Client: The target is a bacterial phage integrase N-terminal SAM-like domain-containing protein, with this sequence: MYGKKLFEQVKDKIRVKHYSINTEKTYAHWIYHYVLFHNKKHPKDMGKPEIEAFLTSLAKQSMAATTQNQALNAIMFLYNDILGISMKEANRNHTERR

The starting minibinder is: MTDEERFQLFLSWPKEDQLRIINRFPEAEAEGEEILARKLGLTPREVVDIMFRAFDRYLDELAQ

Predicted structure:
């Protein structure tokens, strides 16, 4: 069996960081949508291409830039803080992804 | 009510009511979460705890 479930890890890390409850809800929903967008592939098996594809999908839905940045912040928190994987920012222009 | 009893009560709701909370994009109004809090007498923290468990459950159901 796997260890702690993904959102148990999200909850535990957010509480150590003392983030607001609104930030907690926002990050959790964005992380959920990201994983769901990629057919429940575990984030440890995904990377920059998957992040960029998800953000591109938000842009195609005409979501505001601030909303897209919010999603990116949540996903970077997932990799950097929850999974301990250093993801150089995917906040570069989407079109620079090869 | 224990956290487990609370979660089981949430799971007993019609699926569409559960999905209103789970599938919300963060920019949308959190109407479903407000209804859940009112119906069950929950604090905002307790609502969030239910949401986190539901996210993991829904991901497990979709891993088929």
């Amino acid at each position: 069996m796997y260890g702690k479930k993904l959102f148990e890890q999200v909850k535990d890390k957010i509480r150590v960081k003392h983030y607001s409850i609104n930030t907690e809800k926002t990050y959790a929903h964005w992380i959920y949508h990201y994983v769901l967008f990629h057919n429940k592939k575990h984030p440890k098996d995904m990377g920059k291409p998957e992040i960029e594809a998800f953000l591109t999908s938000l842009a195609k839905q005409s979501m505001a830039a601030t909303t897209q940045n919010q999603a990116l912040n949540a996903i970077m928190f997932l990799y950097n803080d929850i999974l301990g994987i250093s993801m150089k920012e995917a906040n570069r222009n989407h079109t620079e992804r090869r | 009510m224990t956290d487990e009893e609370r979660f089981q009560l949430f799971l007993s709701w019609p699926k569409e009511d559960q999905l209103r909370i789970i599938n919300r994009f963060p920019e949308a109004e959190a109407e479903g979460e407000e209804i859940l809090a009112r119906k069950l007498g929950l604090t905002p923290r307790e609502v969030v705890d239910i949401m986190f468990r539901a996210f993991d459950r829904y991901l497990d159901e979709l891993a088929q």

Consultant: All the structures and effects discussed here are model predictions, untested by experiment.

Client: What does D49Q do to the starting binder?

Consultant: It is expected to hurt. Asp49, on the binder's fourth helix, forms a salt bridge with the target's Arg15, while neutral glutamine finds no lasting partner. Losing the charge pair probably explains the result. The backbone hydrogen bond from binder Ile21 to target His29 also goes. The starting design remains our reference, the best so far.

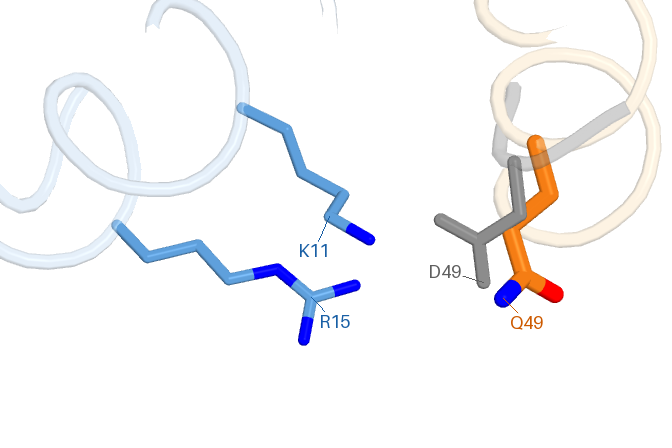
D49Q is shown with target Lys11 and Arg15; in close-ups the old side chain is gray, the new one orange and target residues blue. The close-ups each come from a single predicted structure, whose polar contacts are dashed; the text follows the consensus of the predictions, so the two can differ.

Client: What about E33Y, on the third helix?

Consultant: This substitution is also expected to hurt. The binder's Glu33 pairs with the target's Lys25. Tyrosine still lies against that lysine but cannot balance its charge, and nonpolar contact seems a poor replacement for the salt bridge.

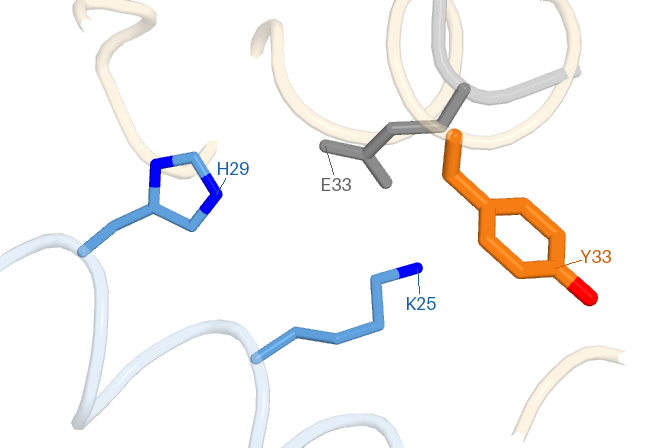
E33Y is shown with target Lys25 and His29.

Client: How does a mutant with F25I and D56E fare?

Consultant: The pair is expected to hurt badly. In the binder's loop, Phe25 rests against target Trp30, His33 and Met63, and the smaller isoleucine loses His33. On the fourth helix, Asp56 hydrogen-bonds to the target backbone at Leu6, Phe7 and Glu8, and the longer glutamate misses Glu8. Either change could be responsible.

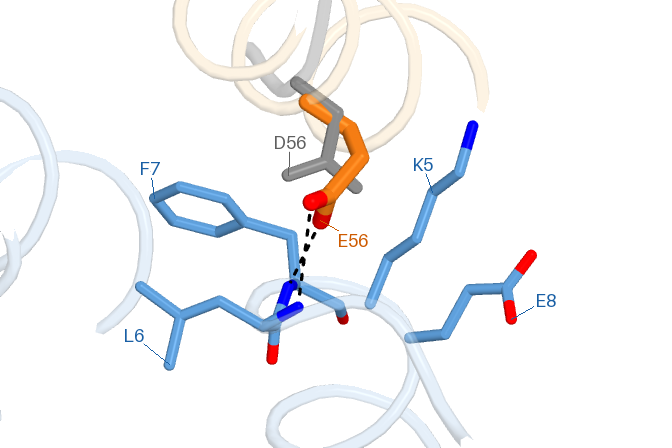
D56E is shown with target Lys5, Leu6, Phe7 and Glu8.

Client: And R24E, in that same loop?

Consultant: Reversing the charge is expected to hurt. The binder's Arg24 sits near the target's positive Lys25, so an acid might look attractive. But arginine also leans on target His29 and makes a backbone hydrogen bond with target His33, whereas glutamate holds on to nothing. The neighboring binder Phe25 loses target Trp30 and His33 too, suggesting that arginine helps seat the loop.

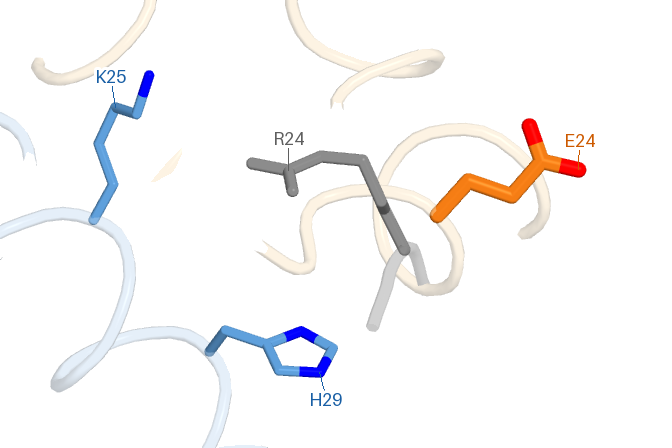
R24E is shown with target Lys25 and His29.

Client: What happens with F55M and A63W, both on the fourth helix?

Consultant: Together they are expected to help. Flexible Met55 meets the same target residues as the phenylalanine: Phe7, Ala28, His29 and Tyr32. Near the binder's end, Ala63 only grazes target Lys40, while tryptophan spreads across Val35, Lys40, Lys41, His42 and Pro43 and hydrogen-bonds to the Lys41 backbone. That added surface is a plausible source of the gain, though neither substitution is tried alone. Both carry forward as the new reference.

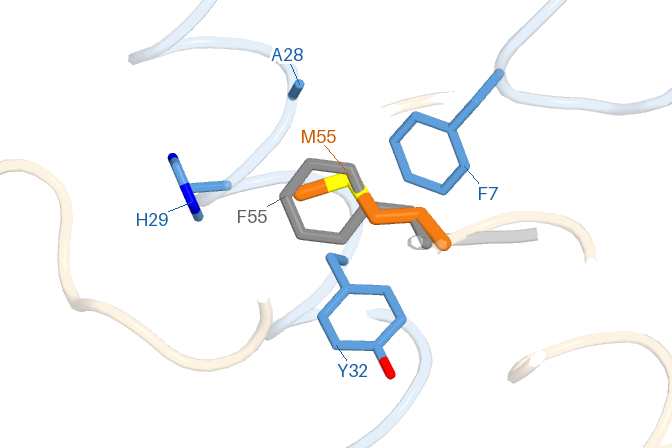
F55M is shown with target Phe7, Ala28, His29 and Tyr32.

Client: From there, what do R45A and Y58L do?

Consultant: They are expected to hurt a great deal. The binder's Arg45 forms a salt bridge with target Glu24, which alanine is too short and nonpolar to keep. Binder Leu58 makes fuller contact with target Tyr32 than Tyr58 does, so the lost bridge is the more obvious suspect, but their effects cannot be separated.

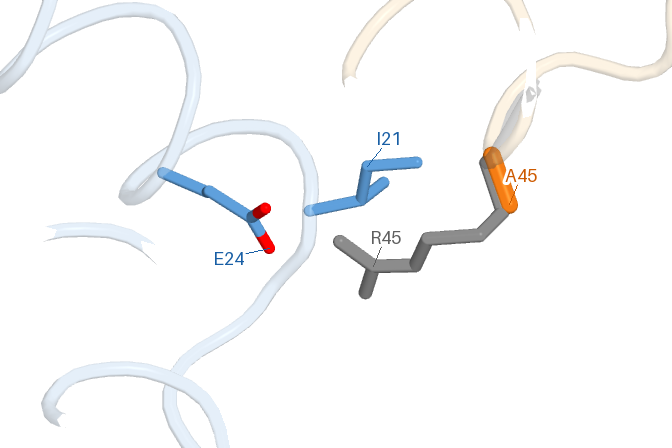
R45A is shown with target Ile21 and Glu24.

Client: How about M51F with L62P?

Consultant: This mutant is expected to hurt severely. The binder's Met51 touches target His29, and the stiffer phenylalanine makes no persistent contact. Binder Leu62 lies against target Lys40, which proline hardly reaches. Proline also lacks the backbone hydrogen that a helix uses, so it may fray the end carrying Trp63. Both changes could contribute.

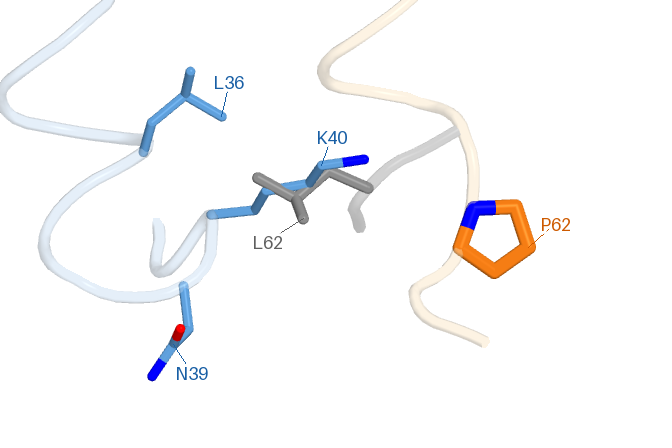
L62P is shown with target Leu36, Asn39 and Lys40.

Client: What is the prediction for D49P?

Consultant: It is expected to hurt greatly. In this reference, binder Asp49 only brushes target Lys11 and Arg15, and proline only brushes Arg15, so little direct contact is lost. More likely, proline distorts the long helix that carries much of the interface, while also removing an acid near positive residues. Farther away, binder Ile21 and Arg24 let go of target His29.

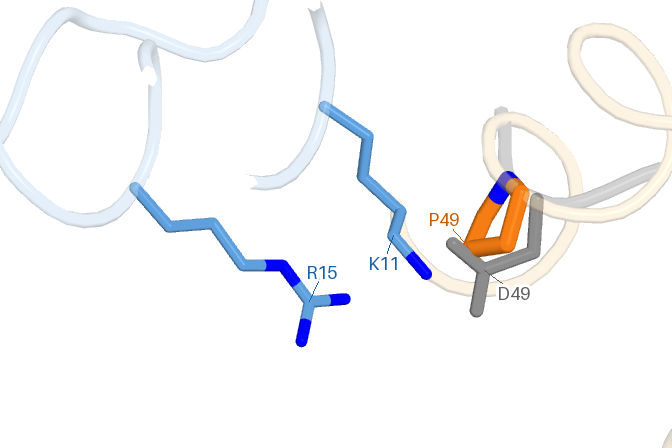
D49P is shown with target Lys11 and Arg15.

Client: And M55L?

Consultant: Although chemically conservative, it is expected to hurt substantially. The binder's Met55 reaches target Phe7, Ala28, His29 and Tyr32, but leucine keeps only Phe7 and Tyr32. Its shorter, branched side chain apparently cannot span the patch, so shape seems to matter as well as hydrophobicity.

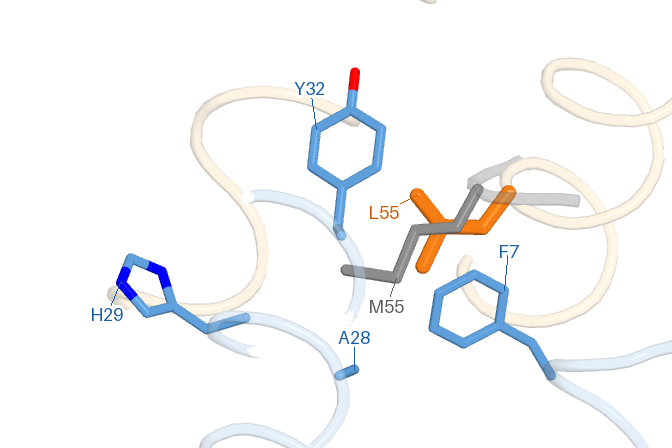
M55L is shown with target Phe7, Ala28, His29 and Tyr32.

Client: What does D56N do?

Consultant: The amide is expected to hurt. Binder Asn56 stays against target Lys5 and Phe7 and keeps the hydrogen bond to the Phe7 backbone, but loses those to Leu6 and Glu8. Backbone NH groups at the start of a helix favor a negative acceptor, and aspartate seems to offer both the charge and the length to cap this one.

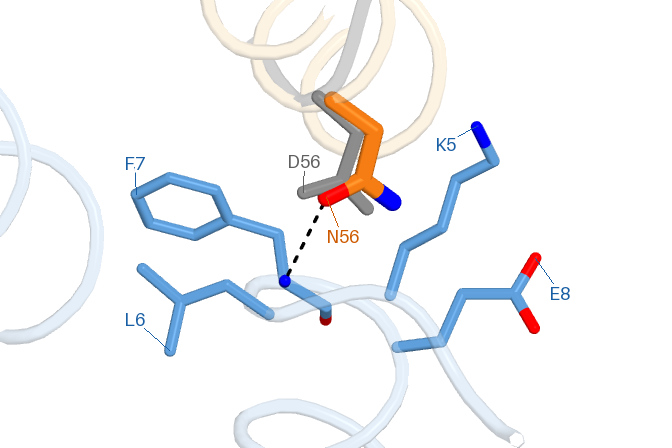
D56N is shown with target Lys5, Leu6, Phe7 and Glu8.

Client: What about combining E27R and Y58F?

Consultant: The combination is expected to hurt heavily. Glu27, in the binder's loop, hydrogen-bonds to target Thr67, while arginine settles on no partner. Binder residue 58 only skims target Tyr32, with or without its hydroxyl. The visible loss is in the loop, where Arg24 also leaves target His29, but that does not clear Y58F.

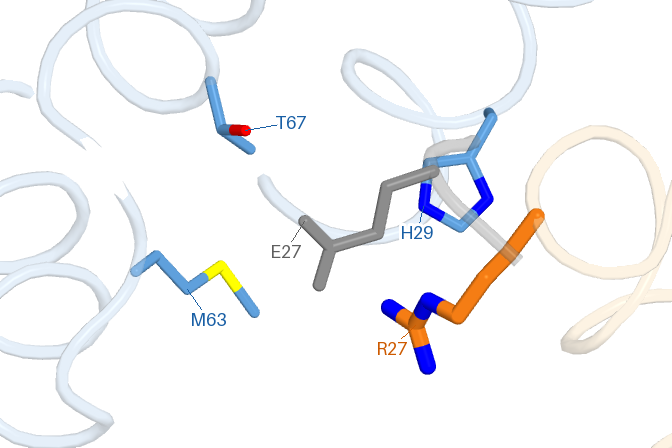
E27R is shown with target His29, Met63 and Thr67.

Client: How does E33Y behave in the current reference?

Consultant: Here it is expected to hurt badly. Binder Tyr33 touches target Lys25 and His29 and even hydrogen-bonds to His29. Yet the salt bridge to Lys25 is gone again, and binder Arg24 and Pro26 lose contact with target His29 and Thr26, respectively. Both backgrounds point to a preference for the acid.

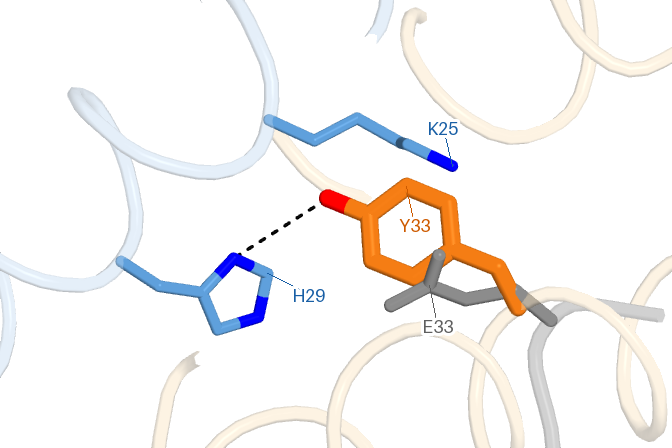
E33Y is shown with target Lys25 and His29.

Client: And D49E together with M55Y?

Consultant: This pair is expected to hurt a lot. Binder Glu49 gains salt bridges with target Lys11 and Arg15, and binder Tyr55 retains all of methionine's partners, so the local contacts do not explain the outcome. Binder Ile21 and Arg24 lose target His29. The bulkier, more polar tyrosine might displace them, but that is a guess with two substitutions present.

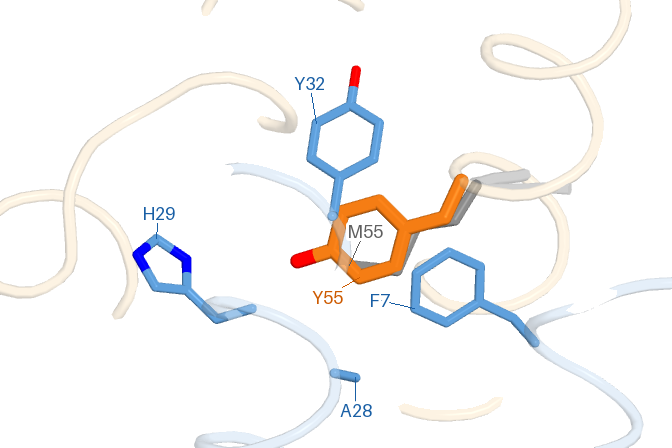
M55Y is shown with target Phe7, Ala28, His29 and Tyr32.

Client: What comes of D60Y?

Consultant: It is expected to hurt sharply. The binder's Asp60 both touches target Lys5 and forms a salt bridge with it. Tyrosine keeps the touch without the charge pairing, and no other contacts change. As at binder position 33, a target lysine appears to prefer an acid to an aromatic ring.

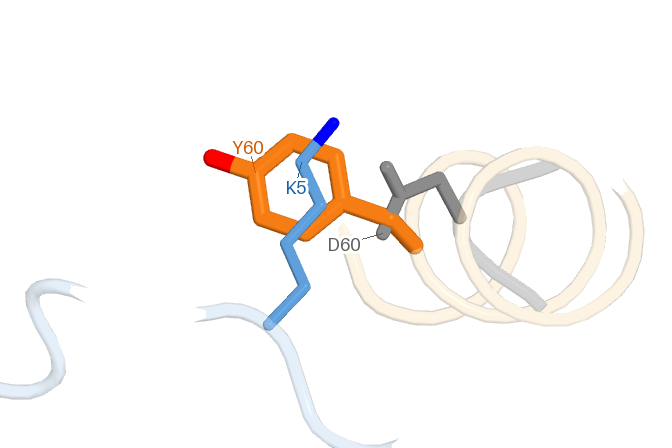
D60Y is shown with target Lys5.

Client: How about L59V?

Consultant: It is expected to make little difference. Binder Val59 meets target Phe7, Tyr32 and Val35 just as leucine does, so this hydrophobic spot seems to tolerate a smaller side chain. Elsewhere, binder Asn23 gains a hydrogen bond to target Tyr32, while binder Trp63 loses target Lys40. The reference keeps leucine.

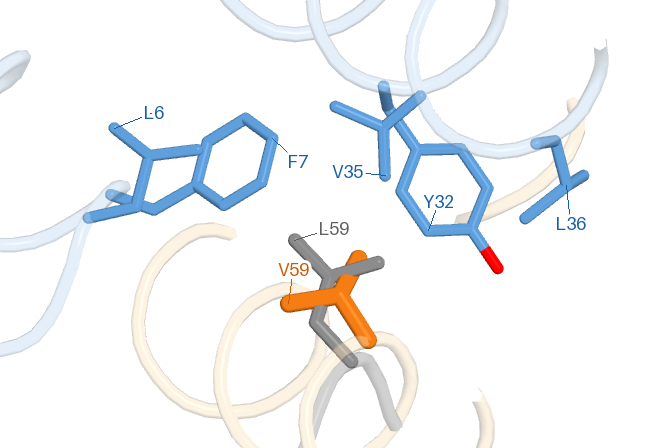
L59V is shown with target Leu6, Phe7, Tyr32, Val35 and Leu36.

Client: What does F52Y do?

Consultant: The added hydroxyl is expected to help. The binder's Phe52 nestles among target Phe7, Val10, Lys11, Glu24 and Ala28. Tyrosine keeps all but Ala28 and hydrogen-bonds to Glu24. The gain probably comes from adding a polar link while preserving most of the ring's fit. This mutant becomes the reference.

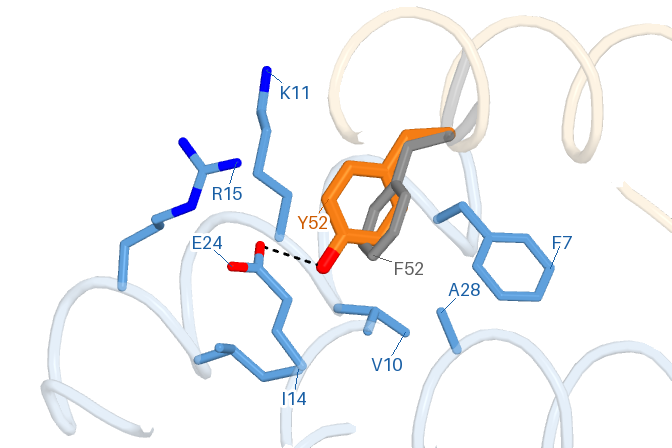
F52Y is shown with target Phe7, Val10, Lys11, Ile14, Arg15, Glu24 and Ala28.

Client: Which design is best overall?

Consultant: The one carrying F52Y, F55M and A63W. It is predicted to be far better than the start, with a confidently modelled interface. Its sequence is: MTDEERFQLFLSWPKEDQLRIINRFPEAEAEGEEILARKLGLTPREVVDIMYRAMDRYLDELWQ

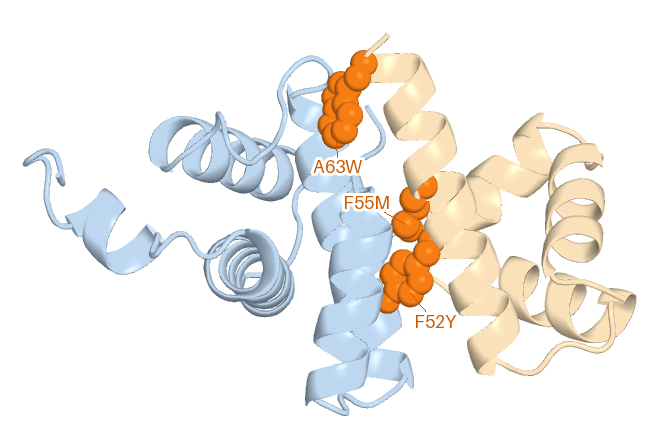
The final complex is shown with the target pale blue, the binder pale orange and side chains that differ from the start as orange spheres.

Client: So what does this target want from a binder?

Consultant: The predictions favor an unbroken helix laid across the target's Phe7 and Tyr32. On that binder helix, they favor tyrosine at 52 to reach target Glu24, a long, flexible methionine at 55, and leucine or valine at 59. Tryptophan at 63 covers the target loop from Lys40 to Pro43, although its benefit is seen only alongside Met55.

Around that core, they favor binder Asp56 to cap the target helix at Leu6 to Glu8, and acids at 33, 49 and 60 to face target Lys25, Arg15 and Lys5. In the binder's loop, Arg24 is worth keeping by target His29 and His33. Binder Phe25, Glu27, Arg45 and Met51 also look worth keeping, with less certainty because each is changed only in a pair.

The predictions disfavor proline in the long helix, leucine at 55, an acid at 24, and neutral replacements for the acids at 33, 49, 56 and 60. Many poorer mutants also loosen the binder's hold on target His29, so a new contact is best judged alongside what it disturbs elsewhere.